Nanobody design against a Fido domain-containing protein

The starting design is a nanobody that lies across a largely helical face of the target, a Fido domain-containing protein, using all three CDR loops and part of its framework.

Target sequence: MPFIFLTRPLIEQLHKMQIKRFGGSYGLRDEGSLESALARPINKARYGSDDIIELAAAYLFGLVKNHAFIDGNKRIAIVATAVFLMDNGHRIQTTDANLYSFVVAVAAGEIDEEGATHFLRDVCVPCSD

Starting nanobody: QVQLVESGGGLVQAGGSLRLSCAASESISSFLLMGWFRQAPGPEREFVATIIIDDSPTYYRNSVKGRFTISRDNAKNTVYLQMNNMKPEDTAVYYCAALRLPRSGERIISYYWGQGTQVTVSS

Predicted complex (target, then binder):
């Protein structure tokens, strides 16, 4: 309800910046896959979730697993999740190695959405700290 | 190292206006986004506004939407928060924040914060 959600124009812009910086092909592989990934956290909140970490995990998991972009799906998932958390008063505090291993494990199907929630709860802290 | 320096805070009467500035020590074109957060006594630091540096999409906390405007000036490496029709509940320390795109040898996510500037709205 009081959460600030990501929009499709924002995500597409963030993705373009990632491709510009790190290479790869611009563009969406599947528009519906992006819409679905962006809708899931909103639906979770509509149906009663008040847990910012659960919503962040839904973004990360959906963007990784739905594979909506031609390239850079893991990177946009990290970036989008970080932006969502920051806009809602939280930040990711962990090592690069830990974060990379987590996202690779999600992409490989080794961590499900509940597991992603667990991970993010352990590594996210309020911005005020 | 990136430094963010806020300015423009002070005392304003309810209904008045202030403009905050956040000057970055390097080109803001290197950031993914910049934004403003605030902290009043008691509550945690809360989001106010963000701007995505490329193409400048903006996002606002609902309670400030229509009253506050975030903008940028790339030539001055500065982001602004124009605060109009101010209310006593806007009283807080305002912090500038930035999120950087990763670079080789850097963390995947780099957060930067200013020291804050006090804004006080009297009734």
């Amino acid at each position: 309800m009081p959460f600030i959600f990501l929009t499709r124009p924002l995500i597409e812009q963030l993705h373009k910046m990632q491709i510009k910086r790190f290479g790869g092909s611009y563009g969406l592989r599947d528009e519906g896959s992006l819409e679905s990934a962006l809708a899931r956290p909103i639906n979770k909140a509509r149906y009663g979730s008040d847990d910012i970490i659960e919503l962040a995990a839904a973004y990360l998991f959906g963007l990784v697993k739905n594979h909506a972009f031609i390239d850079g799906n893991k990177r946009i998932a990290i970036v989008a999740t970080a932006v969502f958390l920051m806009d809602n008063g939280h930040r990711i505090q962990t090592t690069d190695a830990n974060l990379y291993s987590f996202v690779v494990a999600v992409a490989a199907g080794e961590i499900d959405e509940e597991g992603a929630t667990h991970f993010l709860r352990d590594v996210c802290v309020p911005c005020s700290d | 190292q990136v430094q963010l320096v806020e300015s423009g805070g002070g005392l304003v009467q309810a209904g008045g206006s202030l403009r905050l500035s956040c000057a970055a020590s390097e080109s803001i074109s290197s950031f993914l986004l910049m934004g403003w957060f605030r902290q009043a006594p008691g509550p945690e630091r809360e989001f106010v506004a963000t701007i995505i540096i490329d193409d400048s999409p903006t996002y606002y906390r609902n309670s400030v939407k229509g009253r506050f405007t975030i903008s940028r000036d790339n030539a001055k490496n500065t982001v602004y928060l124009q605060m109009n029709n101010m209310k006593p509940e806007d009283t807080a320390v305002y912090y500038c924040a930035a999120l950087r795109l990763p670079r080789s040898g850097e963390r995947i996510i780099s957060y930067y914060w200013g020291q804050g500037t006090q804004v006080t709205v009297s009734s």

Numbering is sequential along each chain. All structures and binding outcomes here are computational estimates, and none has been measured.

CDR1 and CDR2 cover the target's Leu10, Gln13, Leu14 and Met17. CDR3 reaches from target Arg21 and Phe22 to Ile78, Ala82 and Asp96, while the framework meets target Met86 and Asp87. Each candidate changes the template, the best nanobody so far, which is initially the starting design.

1. Q: What does Glu106Asp do in CDR3? A: It is predicted to be tolerated, and the template stays. Both acids only graze target Asp96, so shortening the side chain probably has little to disturb.

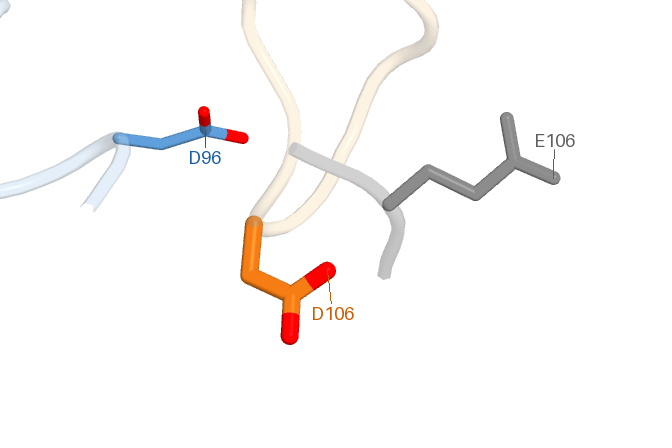
Glu106Asp near target Asp96, with the old binder laid onto the new pose; close-ups show the old side chain gray, the new one orange and target residues blue. Throughout, dashed lines are the polar contacts of just the one model drawn; the text follows the consensus of the predictions, so the two can differ.

2. Q: How does Tyr59Phe in CDR2 fare together with Leu99Asn in CDR3? A: The pair is expected to hurt badly and is dropped. Tyr59 rests against target Leu10, and the nanobody's Leu99 lies at the edge of target Ala82, Val83 and Met86. The candidate has no reliable placement. A polar amide may suit that greasy patch poorly, but neither change is tested alone.

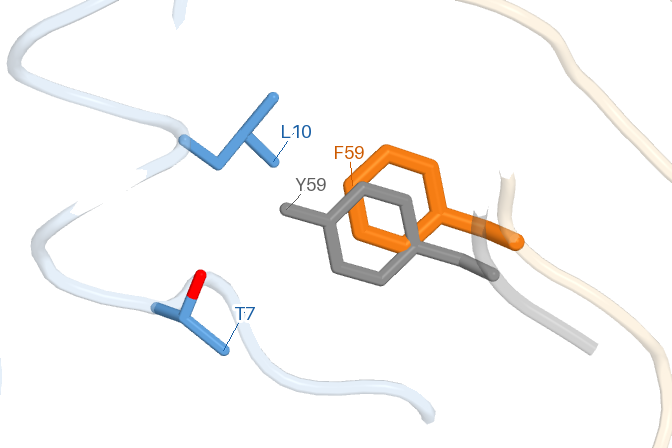
Tyr59Phe with target Thr7 and Leu10.

3. Q: What follows from Tyr111Phe in CDR3? A: The candidate is predicted to bind far worse and is set aside. Tyr111 lies against target Met86 and Arg91 and hydrogen-bonds to the backbone of Ile92. With phenylalanine, the model finds no dependable pose. Only a hydroxyl is removed, which suggests that it helps anchor the ring.

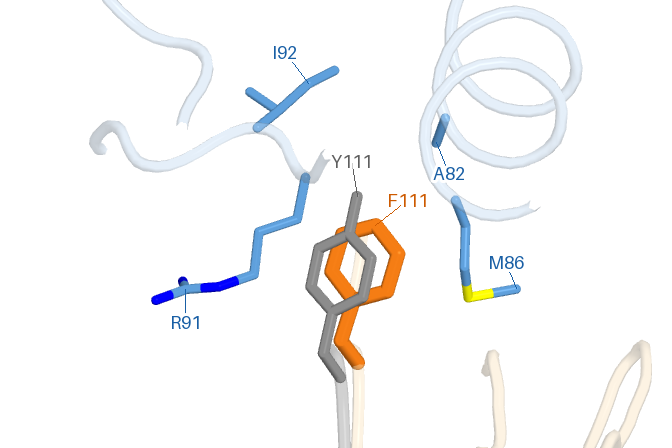
Tyr111Phe with target Ala82, Met86, Arg91 and Ile92.

4. Q: What about Leu101Trp in CDR3? A: The modelled interaction is about as strong as before, so leucine remains. Leucine touches target Arg21, while tryptophan also spreads over Met17, Gln18 and Phe22. Elsewhere, nanobody Asp54 loses its hydrogen bond to target Gln13. Covering more surface need not bring a net gain.

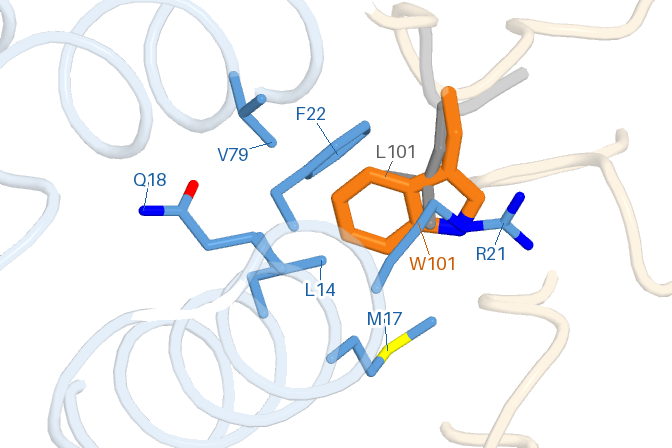
Leu101Trp with target Met17, Gln18, Arg21 and Phe22.

5. Q: How do Phe31Ile in CDR1 and Arg107Gly in CDR3 perform together? A: They are predicted to be tolerated, without displacing the template. Either residue at 31 only brushes target Met17. Arg107 contacts target Asp96 and hydrogen-bonds to it and to the Thr94 backbone, whereas glycine keeps just a faint touch on Asp96. Those bonds appear dispensable, at least in this pairing.

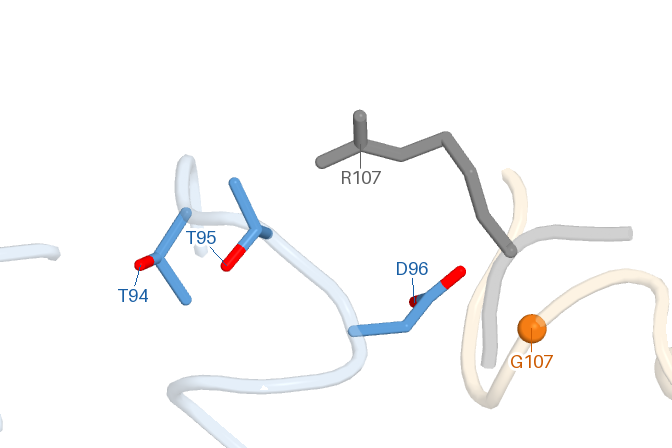
Arg107Gly with target Thr94, Thr95 and Asp96.

6. Q: What comes of Ile52Leu in CDR2 with Ile109Leu in CDR3? A: The modelled interaction gets stronger, and this candidate becomes the template. Leu52 keeps isoleucine's contacts with target Leu10 and Leu14 and adds Gln13 and Met17. Leu109 holds on to target Ile78 and Ala82 while trading target Leu99 for Ile92. Leucine branches farther from the backbone and may fit these hydrophobic surfaces better, though the credit cannot be divided between the changes.

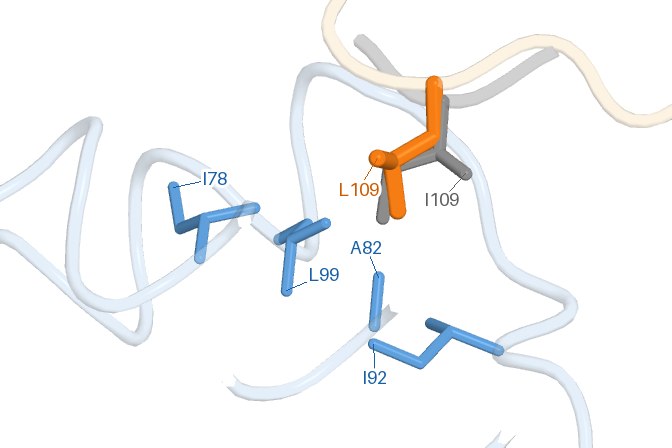
Ile109Leu with target Ile78, Ala82, Ile92 and Leu99.

7. Q: How does Tyr111His fare in CDR3? A: It is predicted to be damaging, and tyrosine stays. Histidine still meets target Arg91 but loses Met86 and the hydrogen bond to the Ile92 backbone. Taken with the phenylalanine result, this suggests that the site favors both tyrosine's reach and its polar tip.

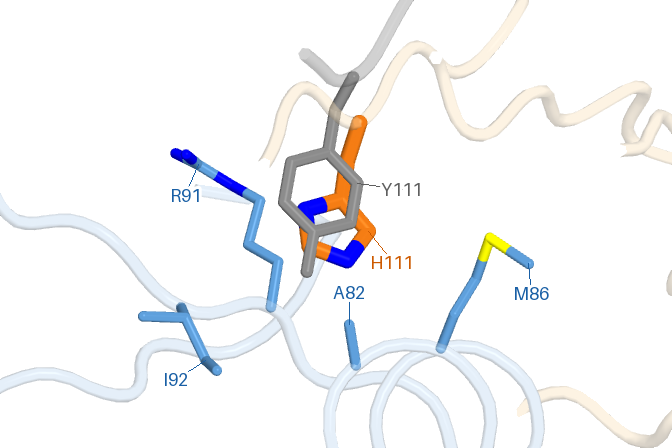
Tyr111His with target Ala82, Met86, Arg91 and Ile92.

8. Q: What is the effect of Tyr59Met in CDR2? A: Predicted binding is essentially unchanged, and the template stands. Methionine leans on target Leu10 as tyrosine does, and nanobody Thr50 gains a hydrogen bond to target Asp87. Since the hydroxyl can go here, Leu99Asn becomes the likelier, though unproven, cause of the second candidate's result.

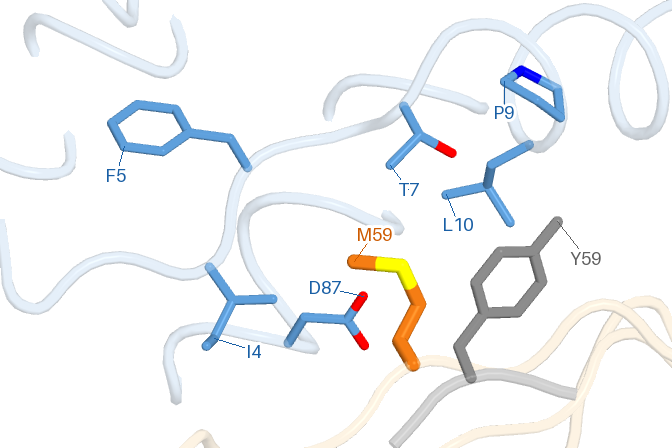
Tyr59Met with target Ile4, Thr7, Leu10 and Asp87.

9. Q: What happens with Asp54Ser in CDR2? A: The modelled interaction gets weaker, so aspartate is kept. In this template, Asp54 touches target Met17 and forms a salt bridge with Lys20. Serine retains Met17 and hydrogen-bonds to Gln13, but that neutral bond apparently does not make up for the lost charge pair.

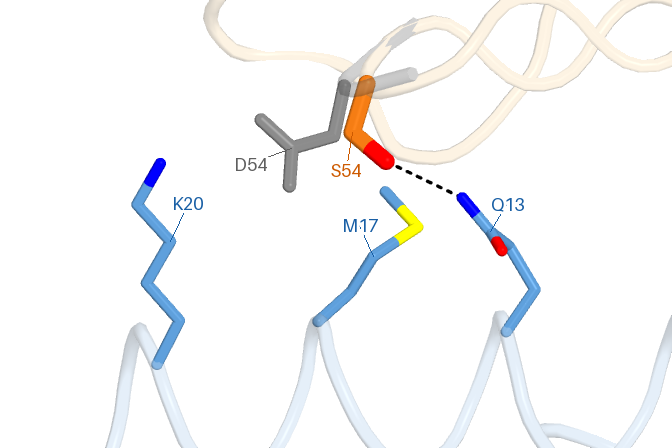
Asp54Ser with target Gln13, Met17 and Lys20.

10. Q: How does Arg107Ile play out in CDR3? A: It is predicted to be advantageous and joins the template. Arginine's salt bridge and backbone hydrogen bond with target Asp96 give way to packing against target Ile78, Asp96, Leu99 and Tyr100. Covering this mostly hydrophobic patch may be worth more than the charge pair, consistent with the earlier tolerance of glycine. Nanobody Tyr59 also gains a hydrogen bond to target Asp87, while Tyr111 loses its bond to target Ile92, so that bond is not needed in every pose.

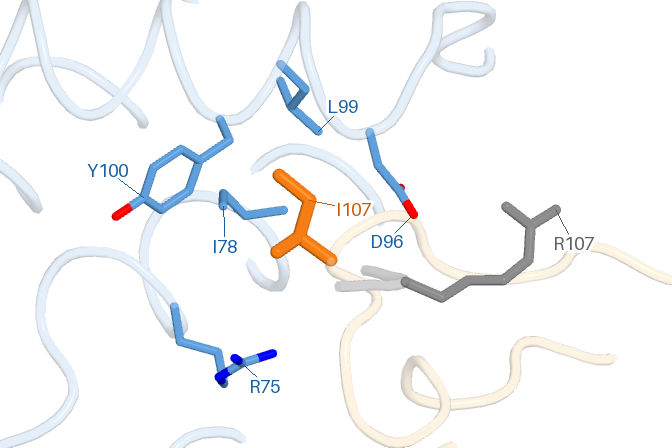
Arg107Ile with target Arg75, Ile78, Asp96, Leu99 and Tyr100.

11. Q: What does Pro102Asn do in CDR3? A: It is expected to help and is carried forward. Proline's backbone hydrogen bond to target Arg21 disappears, and asparagine merely skims Phe22, so local contacts do not explain the gain. Removing proline's rigid ring may let the nanobody settle differently. Its Asp54 switches salt-bridge partner from target Lys20 to Arg21, and its Asp55 and Pro43 gain hydrogen bonds to target Gln13 and Ser128, respectively.

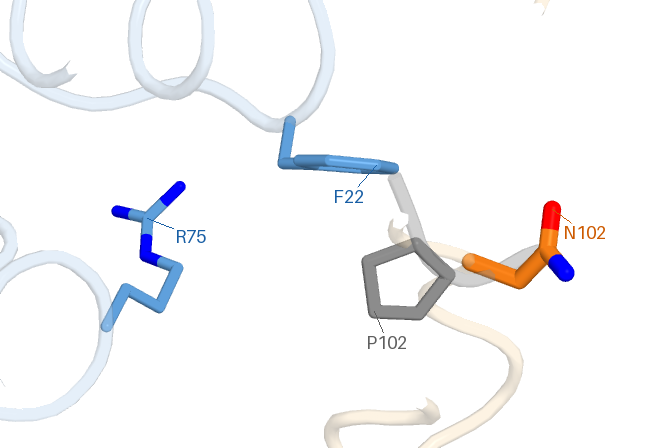
Pro102Asn with target Phe22 and Arg75.

12. Q: What results from Leu32Trp in CDR1? A: This candidate is predicted to bind worse and is not adopted. Leucine sits against target Leu14 and Met17. Tryptophan keeps Met17 and reaches Gln18, Arg21, Phe22 and Val79, but leaves Leu14. Nanobody Ser30 also loses its backbone hydrogen bond to target Arg21, hinting that the bulky ring shifts the loop.

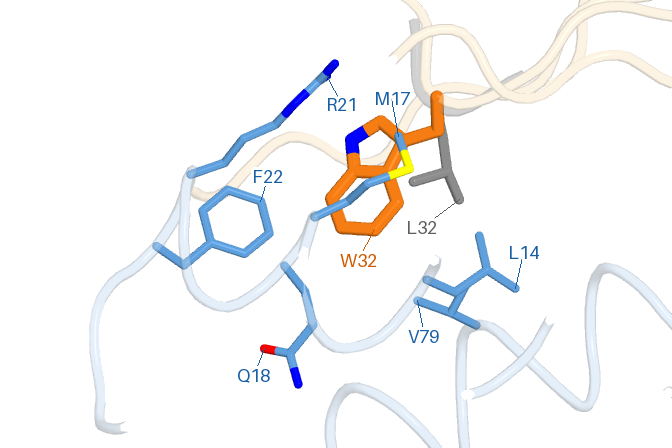
Leu32Trp with target Leu14, Met17, Gln18, Arg21, Phe22 and Val79.

13. Q: And Ile53Tyr in CDR2? A: The modelled interaction gets much weaker, and isoleucine stays. Both residues make only glancing contact with target Met17 and Arg21, which cannot account for so large a drop. Nanobody Ser30 loses its bond to target Arg21 and Tyr59 lets go of target Asp87, so the ring may disturb how the loops sit.

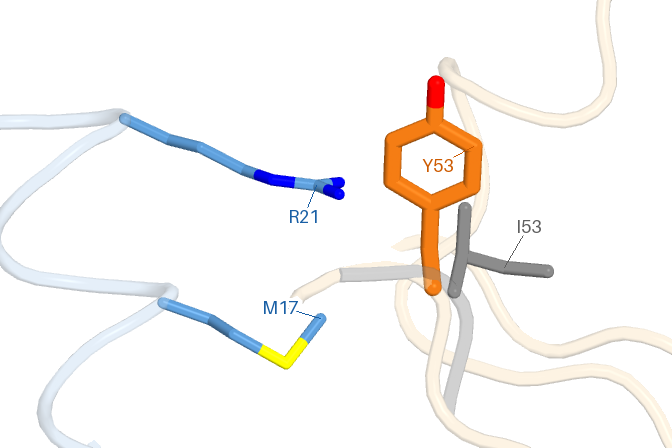
Ile53Tyr with target Met17 and Arg21.

14. Q: How does Ile108Phe fare in CDR3? A: It is predicted to be tolerated, and the template is unchanged. Either side chain rests against target Asp96. The larger ring finds no new partner, which may be why it adds nothing.

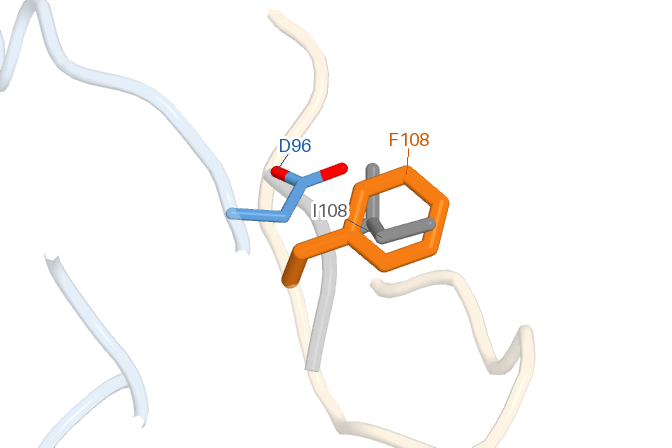
Ile108Phe with target Asp96.

15. Q: What is the effect of Leu109Asp in CDR3? A: It is expected to hurt severely and is discarded. Leucine nestles among target Ile78, Ala82 and Ile92, whereas aspartate makes no lasting contact. Neighboring Ile107 also leaves target Arg75 and Ile78 for Asp96. A charged group is costly to strip of water and probably cannot occupy this nonpolar site.

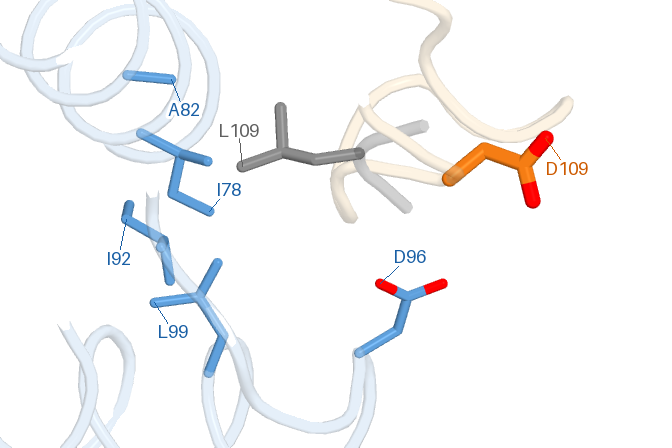
Leu109Asp with target Ile78, Ala82, Ile92, Asp96 and Leu99.

16. Q: What do Ser104Gly and Ile108Phe do together in CDR3? A: Predicted binding stays about level, and neither is kept. Serine has no consistent target partner, and glycine only brushes target Phe22. Phe108 meets target Asp96 as isoleucine does. Since Ile108Phe alone is neutral, glycine seems to contribute little.

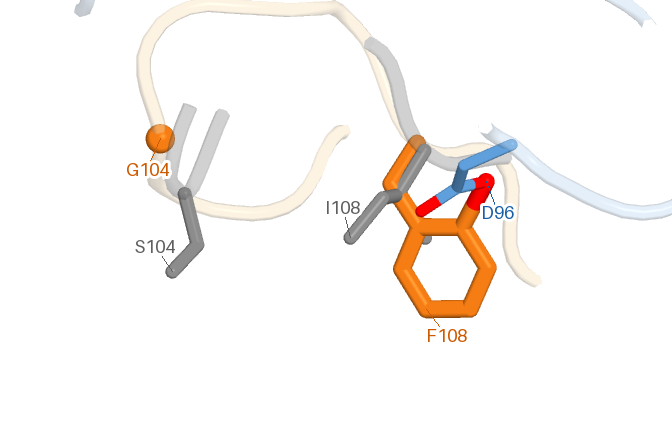
Ser104Gly and Ile108Phe with target Asp96.

The best design overall is candidate 11, which carries Ile52Leu, Pro102Asn, Arg107Ile and Ile109Leu. It is predicted to bind far better than the starting design, and its interface is modelled with confidence.

Final nanobody: QVQLVESGGGLVQAGGSLRLSCAASESISSFLLMGWFRQAPGPEREFVATILIDDSPTYYRNSVKGRFTISRDNAKNTVYLQMNNMKPEDTAVYYCAALRLNRSGEIILSYYWGQGTQVTVSS

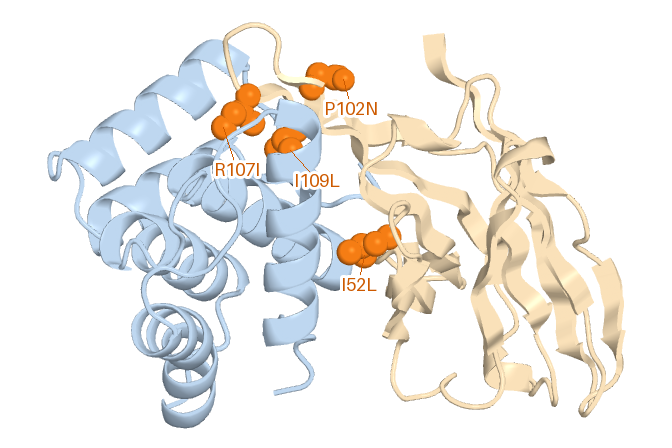
The whole final complex, with the target pale blue, the nanobody pale orange and side chains that differ from the start as orange spheres.

What does this target want from a binder? The predictions favor moderately sized hydrophobic side chains on its nonpolar patches: leucines at nanobody positions 32 and 52 over target Leu14 and Met17, with Ile107 and Leu109 around target Ile78. They favor tyrosine at 111, beside target Met86, Arg91 and Ile92, an acid at 54 within reach of target Lys20 or Arg21, and asparagine over proline at 102. Nanobody positions 59, 101, 106 and 108 leave some room for variation. The predictions argue against an acid at 109, bulky rings at 32 or 53, and replacing Tyr111 even with a similar ring.